# A minibinder against a bacterial MaoC-like domain protein

The starting design was a 66-residue minibinder that laid its first strand alongside a strand of the target, a bacterial MaoC-like domain-containing protein, and covered the neighbouring surface with two helices.

Target sequence: MSQRYFEDIAPDEELEPREQLPTEDKAIEFFGRDNPTNPAFGDAEAGRRMGFGGALVPGLLKLSWITNYVGSWAGSEANLRSVRVAFRRPDIAGKALVLAGRVVDKRQEDGCNIVELEVVTLADDQPSVRGNVQVEIPSRP

Starting binder: DDPDVRGRVELDFNLETGEVKIRMRVPPPDDDEPAEETRIMTFPKNSQALFEALKSLKSDAAAYLV

Co-folded model of the target and the binder:
């Protein structure tokens, strides 16, 4: 397990892409079966009836994957400051997502080292979630 | 105001209080008023605990986010 340090992060550094495979079981774990507001979570037949091609992946589940992706990159001594996401396309259980990210800014605010990332989830090379994450990353000891 | 955006979430972490402010905005279909929800929760420092915190949100806004 590695810790990243502010001095070692390059401007425009790209994060290692991560493949995430959404499953019906994970969607059910997140919201349960037969959600009355959105029955397509964890239910491929319902999702197809609604025109989505399969069971829908909950947006907040995708958000949790983005925060895990950035947190793994940054290390356990880093602290999330803000996350902003826009959901652009539904994603379907059984179709892989690629998480990708890039450093877009490095700055110091009030004595804290802030790294700003743009992140995206891609299904079939098309963005389904776009995000901006600001994370406080420690100085090298 | 991007027509392709189906919803937004903003998380703001307050390291002094250990709280996360969660704002969810979902434009409804058919020109109804957008659903908005704001929650404040205690957050643990690690990403697995954030998963559990987000999973604990059981609201209509959360169910519309796809």
């Amino acid at each position: 397990m590695s810790q990243r340090y502010f001095e070692d992060i390059a401007p425009d550094e790209e994060l290692e892409p991560r493949e995430q495979l959404p499953t019906e079981d994970k969607a059910i774990e997140f919201f349960g079966r037969d959600n009355p507001t959105n029955p397509a979570f964890g239910d491929a037949e319902a999702g197809r009836r609604m025109g989505f091609g399969g069971a829908l992946v909950p947006g907040l589940l995708k958000l949790s994957w983005i925060t895990n992706y950035v947190g793994s990159w940054a290390g356990s001594e880093a602290n999330l400051r803000s996350v902003r996401v826009a959901f652009r396309r539904p994603d379907i259980a059984g179709k892989a997502l690629v998480l990708a990210g890039r450093v877009v800014d490095k700055r110091q605010e009030d004595g804290c080292n802030i790294v700003e990332l743009e992140v995206v989830t891609l299904a079939d090379d098309q963005p389904s979630v776009r995000g901006n994450v600001q994370v406080e990353i420690p100085s090298r000891p | 105001d991007d027509p392709d955006v189906r919803g937004r979430v903003e998380l703001d972490f307050n390291l002094e209080t250990g709280e996360v402010k969660i704002r969810m905005r979902v434009p409804p279909p058919d020109d109804d008023e957008p659903a908005e929800e704001t929650r404040i929760m205690t957050f643990p420092k690690n990403s697995q605990a954030l998963f559990e915190a987000l999973k604990s949100l059981k609201s209509d806004a959360a169910a519309y986010l796809v």

Binder Arg6 through Phe13 paired with the target backbone between Arg81 and Phe87, while acidic binder side chains formed salt bridges with target Arg84 and Arg88. The first helix rested against target Phe30, Leu60, Leu61, Leu63, Ser64 and Thr67. The second helix and tail reached target Thr37, Asn38 and Phe41.

All structures and effects described here were computed, with each outcome decided by a prediction of the interface rather than by an experiment. Each round modified the parent, meaning the best design so far, and was compared with it.

## The first helix and the paired strand

Round 1 made F51Y, and predicted affinity rose. Like the phenylalanine, the tyrosine lay against target Phe30, Leu61 and Ser64. Elsewhere, binder Met24 gained contact with target Leu60, and binder Glu52 no longer sat near the like-charged target Glu29. The benefit may have come from these small adjustments, since the new hydroxyl showed no hydrogen bond to the target. This variant became the parent.

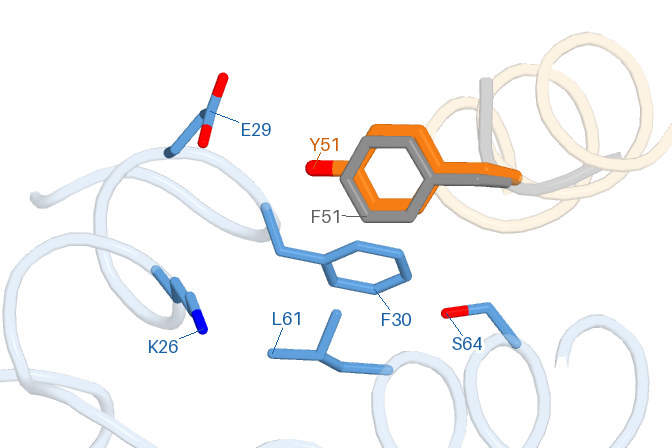
F51Y, with the old side chain in gray, the new one in orange, and target Lys26, Glu29, Phe30, Leu61 and Ser64 in blue. The close-ups each come from a single predicted structure, whose polar contacts are dashed; some don't hold up in repeat predictions, and the text doesn't count them.

In round 2, R6K/V9D was predicted to be severely damaging. Binder Arg6 had hydrogen-bonded to the backbone of target Phe87 and Arg88, whereas lysine found no lasting contact. Binder Val9 had nestled among target Leu63, Val85 and Phe87; aspartate kept only Phe87, which replaced Val85 as its backbone partner. This suggests that the strand slipped out of register, perhaps to avoid burying a charge, although neither change was tested alone. Both were dropped.

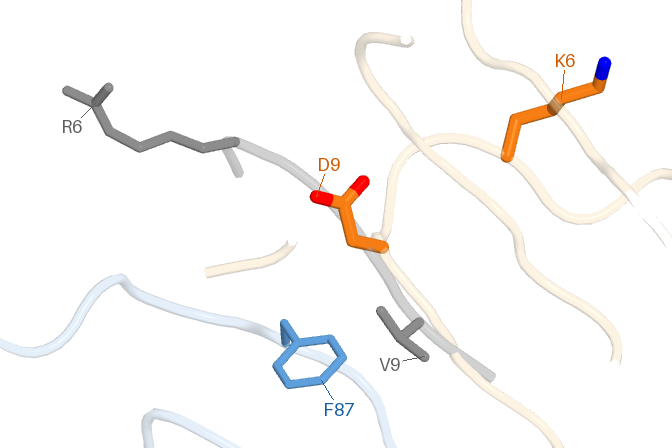
R6K/V9D near target Phe87, with the old binder laid onto the new pose.

Predicted affinity fell with K55F in round 3, so the parent stayed. The binder's lysine had touched target Phe30 and hydrogen-bonded to the backbone of target Glu29. Phenylalanine contacted both residues but could not donate that bond, and its extra nonpolar surface apparently did not compensate.

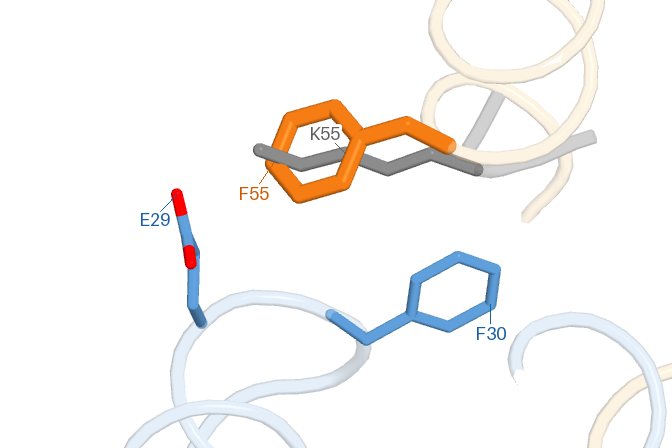
K55F beside target Glu29 and Phe30.

Round 4 combined V9N/A63T, and predicted affinity fell sharply. The asparagine lost the valine's hydrophobic contacts and paired with target Phe87, while binder Leu11 paired with target Val85, again indicating a shifted strand. In the second helix, threonine kept the alanine's contact with target Thr37 but lost Phe31 and the backbone bond to Asn38. The resemblance to round 2 casts suspicion on a polar residue at binder position 9, without isolating it. Neither change was kept.

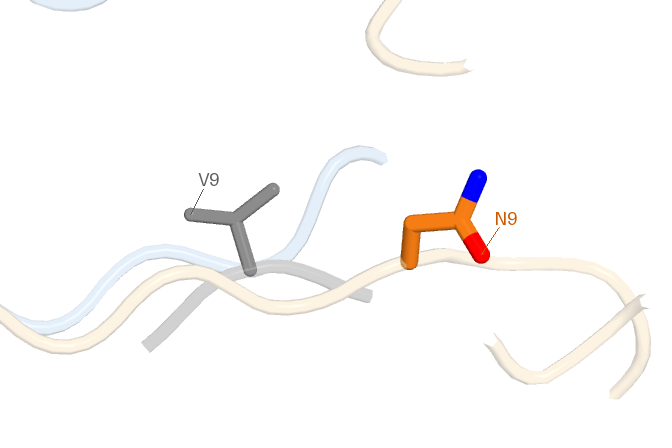
V9N, with the old binder laid onto the new pose.

Y51L/A61L, in round 5, was predicted to be highly damaging and was discarded. Binder Tyr51 had sat against target Phe30, Leu61 and Ser64, while binder Ala61 had no stable target contact. The variant could not be placed reliably on the target, so there were no new contacts to help apportion blame.

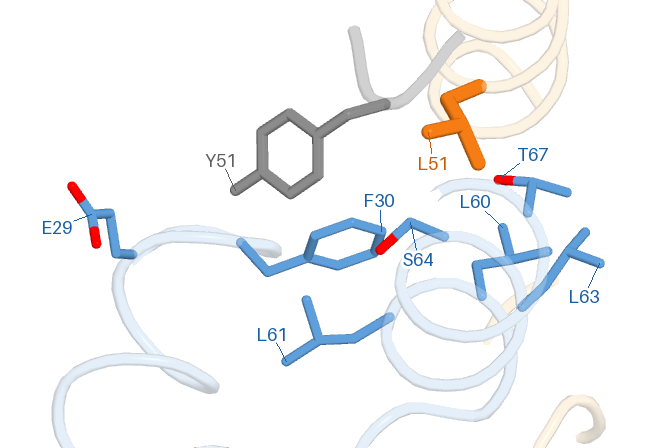
Y51L among target residues including Phe30, Leu61 and Ser64.

Round 6 tried Y51K alone, with a steep fall in predicted affinity. No dependable binding arrangement emerged. A flexible, charged lysine probably could not stand in for a ring against target Phe30 and Leu61, and the binder retained Tyr51.

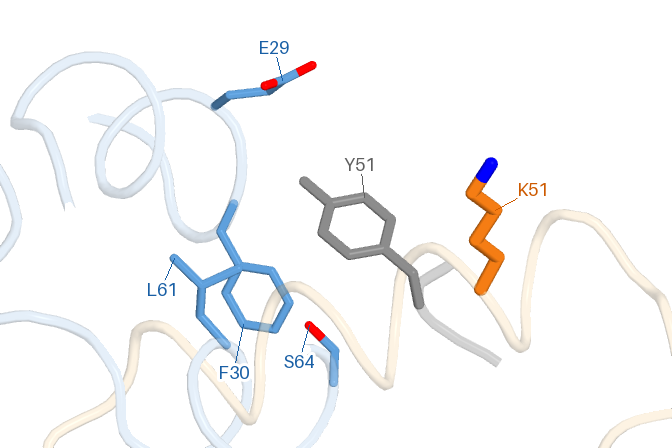
Y51K laid onto the parent's pose, near target Glu29, Phe30, Leu61 and Ser64.

## The strand's far end and both helices

In round 7, E10D/F13P was predicted to be tolerated. The shorter acid at binder position 10 preserved the salt bridge with target Arg84. Proline still touched target Leu80 and Arg81 but lost the phenylalanine's backbone bond to Arg81, consistent with its lack of an amide hydrogen. This end of the pairing seemed forgiving, but with no gain the parent stayed.

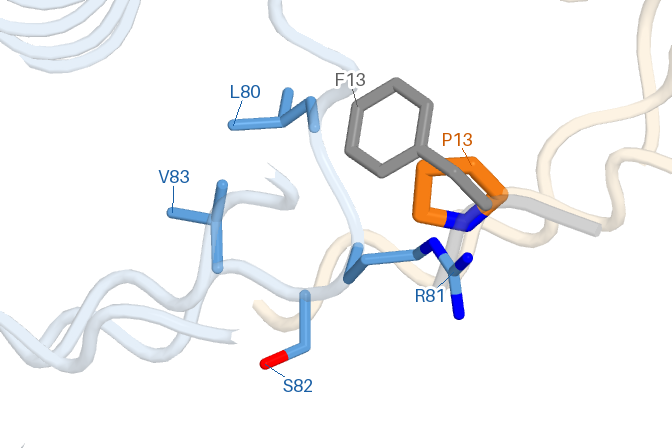
F13P alongside target Leu80, Arg81, Ser82 and Val83.

Round 8 introduced K55T/A63L, and predicted affinity fell. Threonine retained contact with target Phe30 but lost the lysine's bond to target Glu29. Leucine still met target Phe31 and Thr37 but lacked the alanine's backbone bond to target Asn38. Binder Asp60 and Tyr64 also let go of target Thr37. Either change could have contributed, and neither was carried forward.

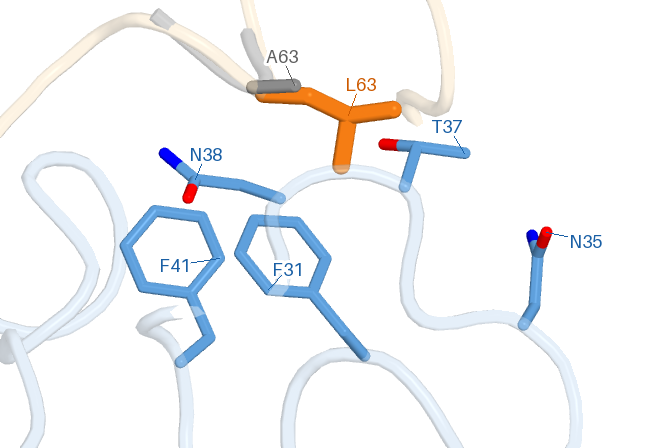
A63L with target Phe31, Asn35, Thr37, Asn38 and Phe41.

Predicted affinity held roughly steady with A53V/A63G in round 9. Binder position 53 had no persistent target contact before or after. Glycine only grazed the patch around target Phe31, Thr37 and Asn38, suggesting that the alanine's contacts there contributed little. The parent was retained.

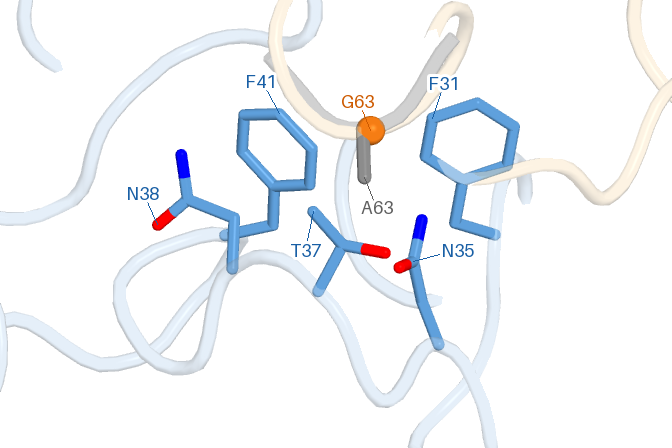
A63G with target Phe31, Asn35, Thr37, Asn38 and Phe41.

E10N/D31S, in round 10, was predicted to be tolerated but did not displace the parent. The asparagine still leaned on target Arg84, without the glutamate's salt bridge, so that charge pair appeared dispensable. Binder loop position 31 made no lasting target contact in either form.

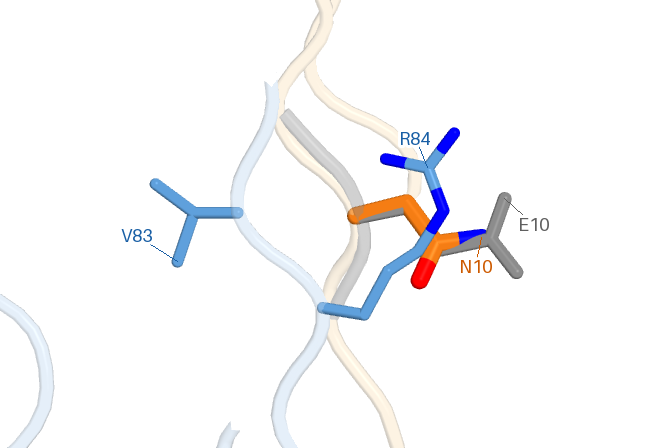
E10N next to target Val83 and Arg84.

Round 11 tested Y51L by itself, and predicted affinity fell steeply. The binder had no reliable placement, showing that this change sufficed for a loss like that of round 5. Leucine is hydrophobic, so the surface at target Phe30 and Leu61 probably called for the breadth of an aromatic ring as well. Tyr51 stayed in the binder.

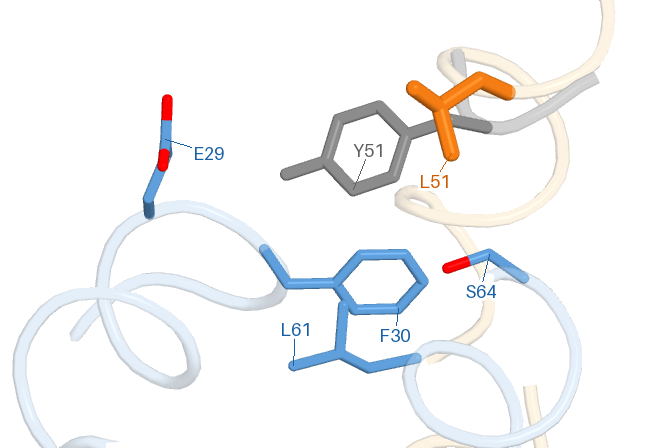
Y51L laid onto the parent's pose, near target Glu29, Phe30, Leu61 and Ser64.

In round 12, L11F was predicted to be damaging and was set aside. Phenylalanine preserved the leucine's contacts with target Leu63 and Val83, along with its backbone bonds. Binder Glu10 lost its salt bridge to target Arg84, but round 10 had tolerated that loss. The contacts therefore did not explain the result; crowding by the larger ring is one possibility.

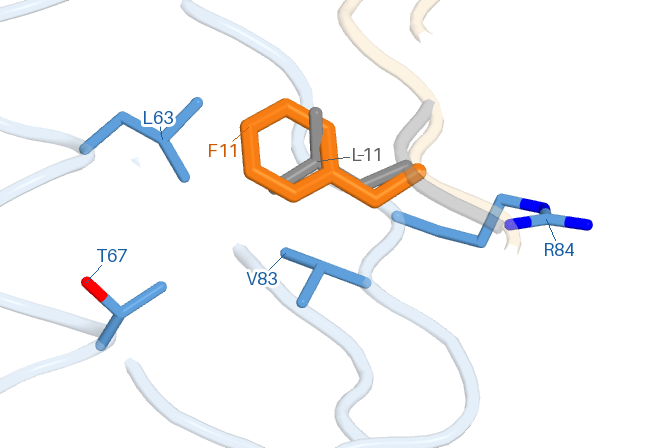
L11F among target Leu63, Thr67, Val83 and Arg84.

## The loops and neighbouring helices

Round 13 made E10N/Q48F, which was predicted to be advantageous. Binder Gln48, in the loop before the first helix, had made no stable target contact. Phenylalanine settled among target Val70, Gly71, Ala78, Asn79, Leu80 and Val135, and its backbone bonded to target Thr67. Nearby, binder Asn46 gained hydrogen bonds with target Glu77, Ala78 and Asn79.

Binder Asn10 again touched target Arg84 without a salt bridge, and binder Leu11, Ser47 and Tyr51 lost interactions with target Leu63, Asn68 and Ser64, respectively. Because E10N had been part of a neutral pair in round 10, filling this largely hydrophobic pocket was the likelier source of the gain, though Q48F was never tried alone. Both changes entered the new parent.

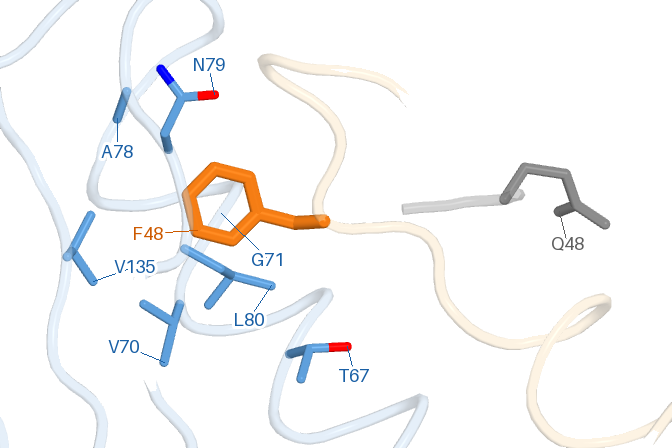
Q48F among target residues including Val70, Ala78, Leu80 and Val135, with the old binder laid onto the new pose.

With L54A/D60L in round 14, predicted affinity fell sharply. Binder Leu54 had fitted among target Phe30, Leu60, Leu63 and Ser64, and binder Asp60 had hydrogen-bonded to target Thr37. Alanine would be expected to leave a cavity, and a leucine side chain cannot make that bond. No trustworthy complex emerged, the two effects could not be separated, and the pair was dropped.

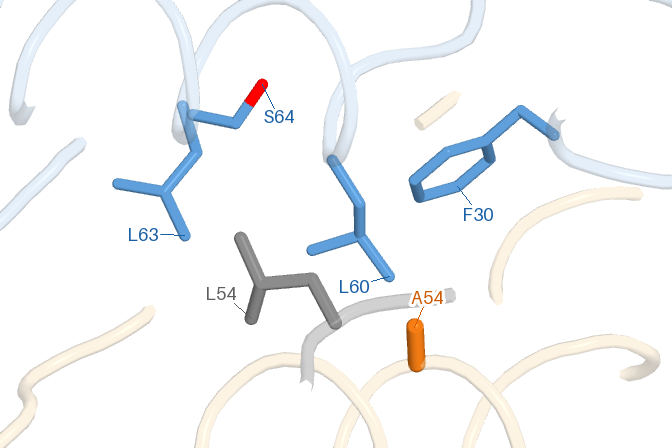
L54A with target Phe30, Leu60, Leu63 and Ser64.

Round 15's L15E/A63N was predicted to be tolerated, leaving the parent in place. Binder Leu15 had touched target Asn79 and Arg81; glutamate formed a salt bridge with Arg81 but approached target Glu136, possibly offsetting attraction with repulsion. The asparagine hydrogen-bonded to target Asn35 and Thr37, while the alanine's backbone bond to target Asn38 and binder Asp60's bond to target Thr37 disappeared.

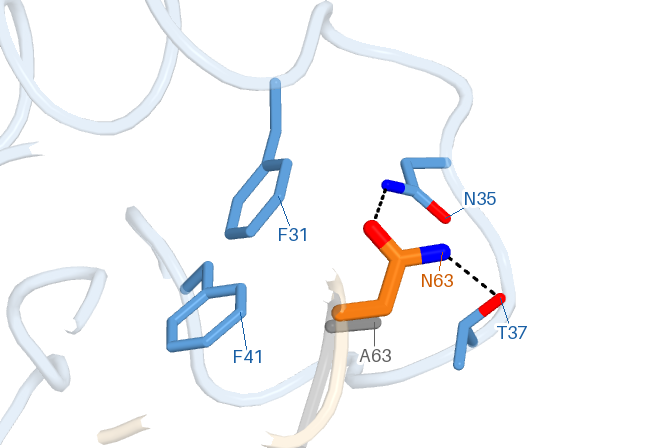
A63N near target Phe31, Asn35, Thr37 and Phe41.

In round 16, L50Y/A63N was predicted to be severely damaging and was not kept. Binder Leu50 had rested on target Thr67, and binder Ala63 on target Thr37, but the variant could not be positioned with confidence. Since A63N had been tolerated in the preceding pair, the bulkier tyrosine was the more plausible cause, although it was not isolated.

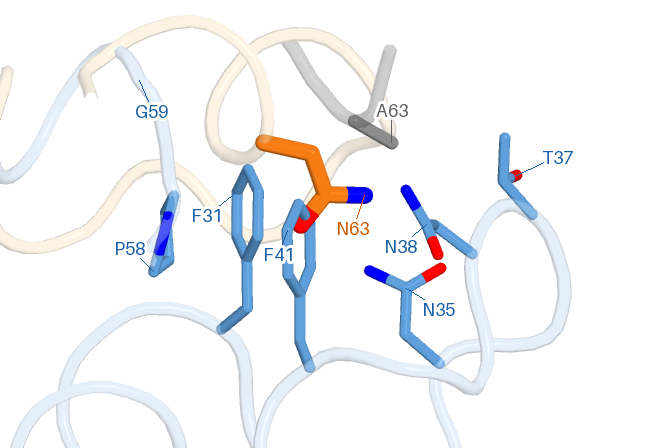
A63N laid onto the parent's pose, with target residues including Phe31, Asn35, Thr37 and Asn38.

## The whole interface

The best design came from round 13 and carried E10N/Q48F/F51Y. Its predicted affinity was far above that of the start, and its interface was modelled with confidence.

Final binder: DDPDVRGRVNLDFNLETGEVKIRMRVPPPDDDEPAEETRIMTFPKNSFALYEALKSLKSDAAAYLV

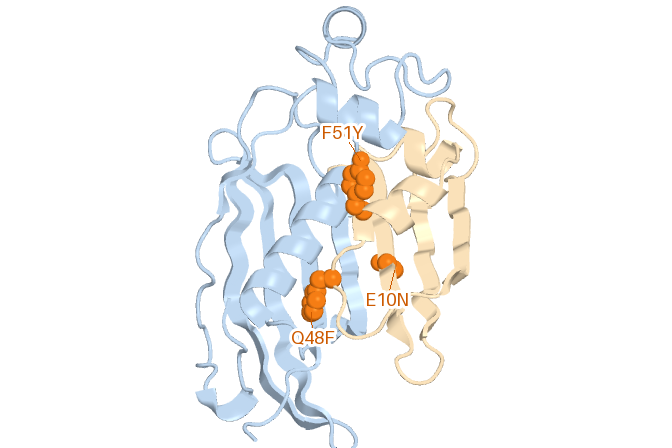
The final complex, with the target in pale blue, the binder in pale orange and the E10N/Q48F/F51Y side chains as orange spheres.

The predictions favored a binder strand paired in register with target Arg81 through Phe87, with aliphatic side chains at binder positions 9 and 11. They also favored phenylalanine at binder position 48, in the pocket by target Val70 and Leu80, and an aromatic ring at binder position 51, preferably tyrosine, against target Phe30 and Leu61. Lysine at binder position 55 suited the backbone of target Glu29. Keeping binder Leu50 and Leu54 was supported too, though only by paired changes.

Binder positions 10, 13, 15 and 63 accepted some variety. The predictions argued against polar residues at binder position 9, a bulky ring at 11, a non-aromatic residue at 51, and side chains at 55 that gave up the hydrogen bond to the target backbone.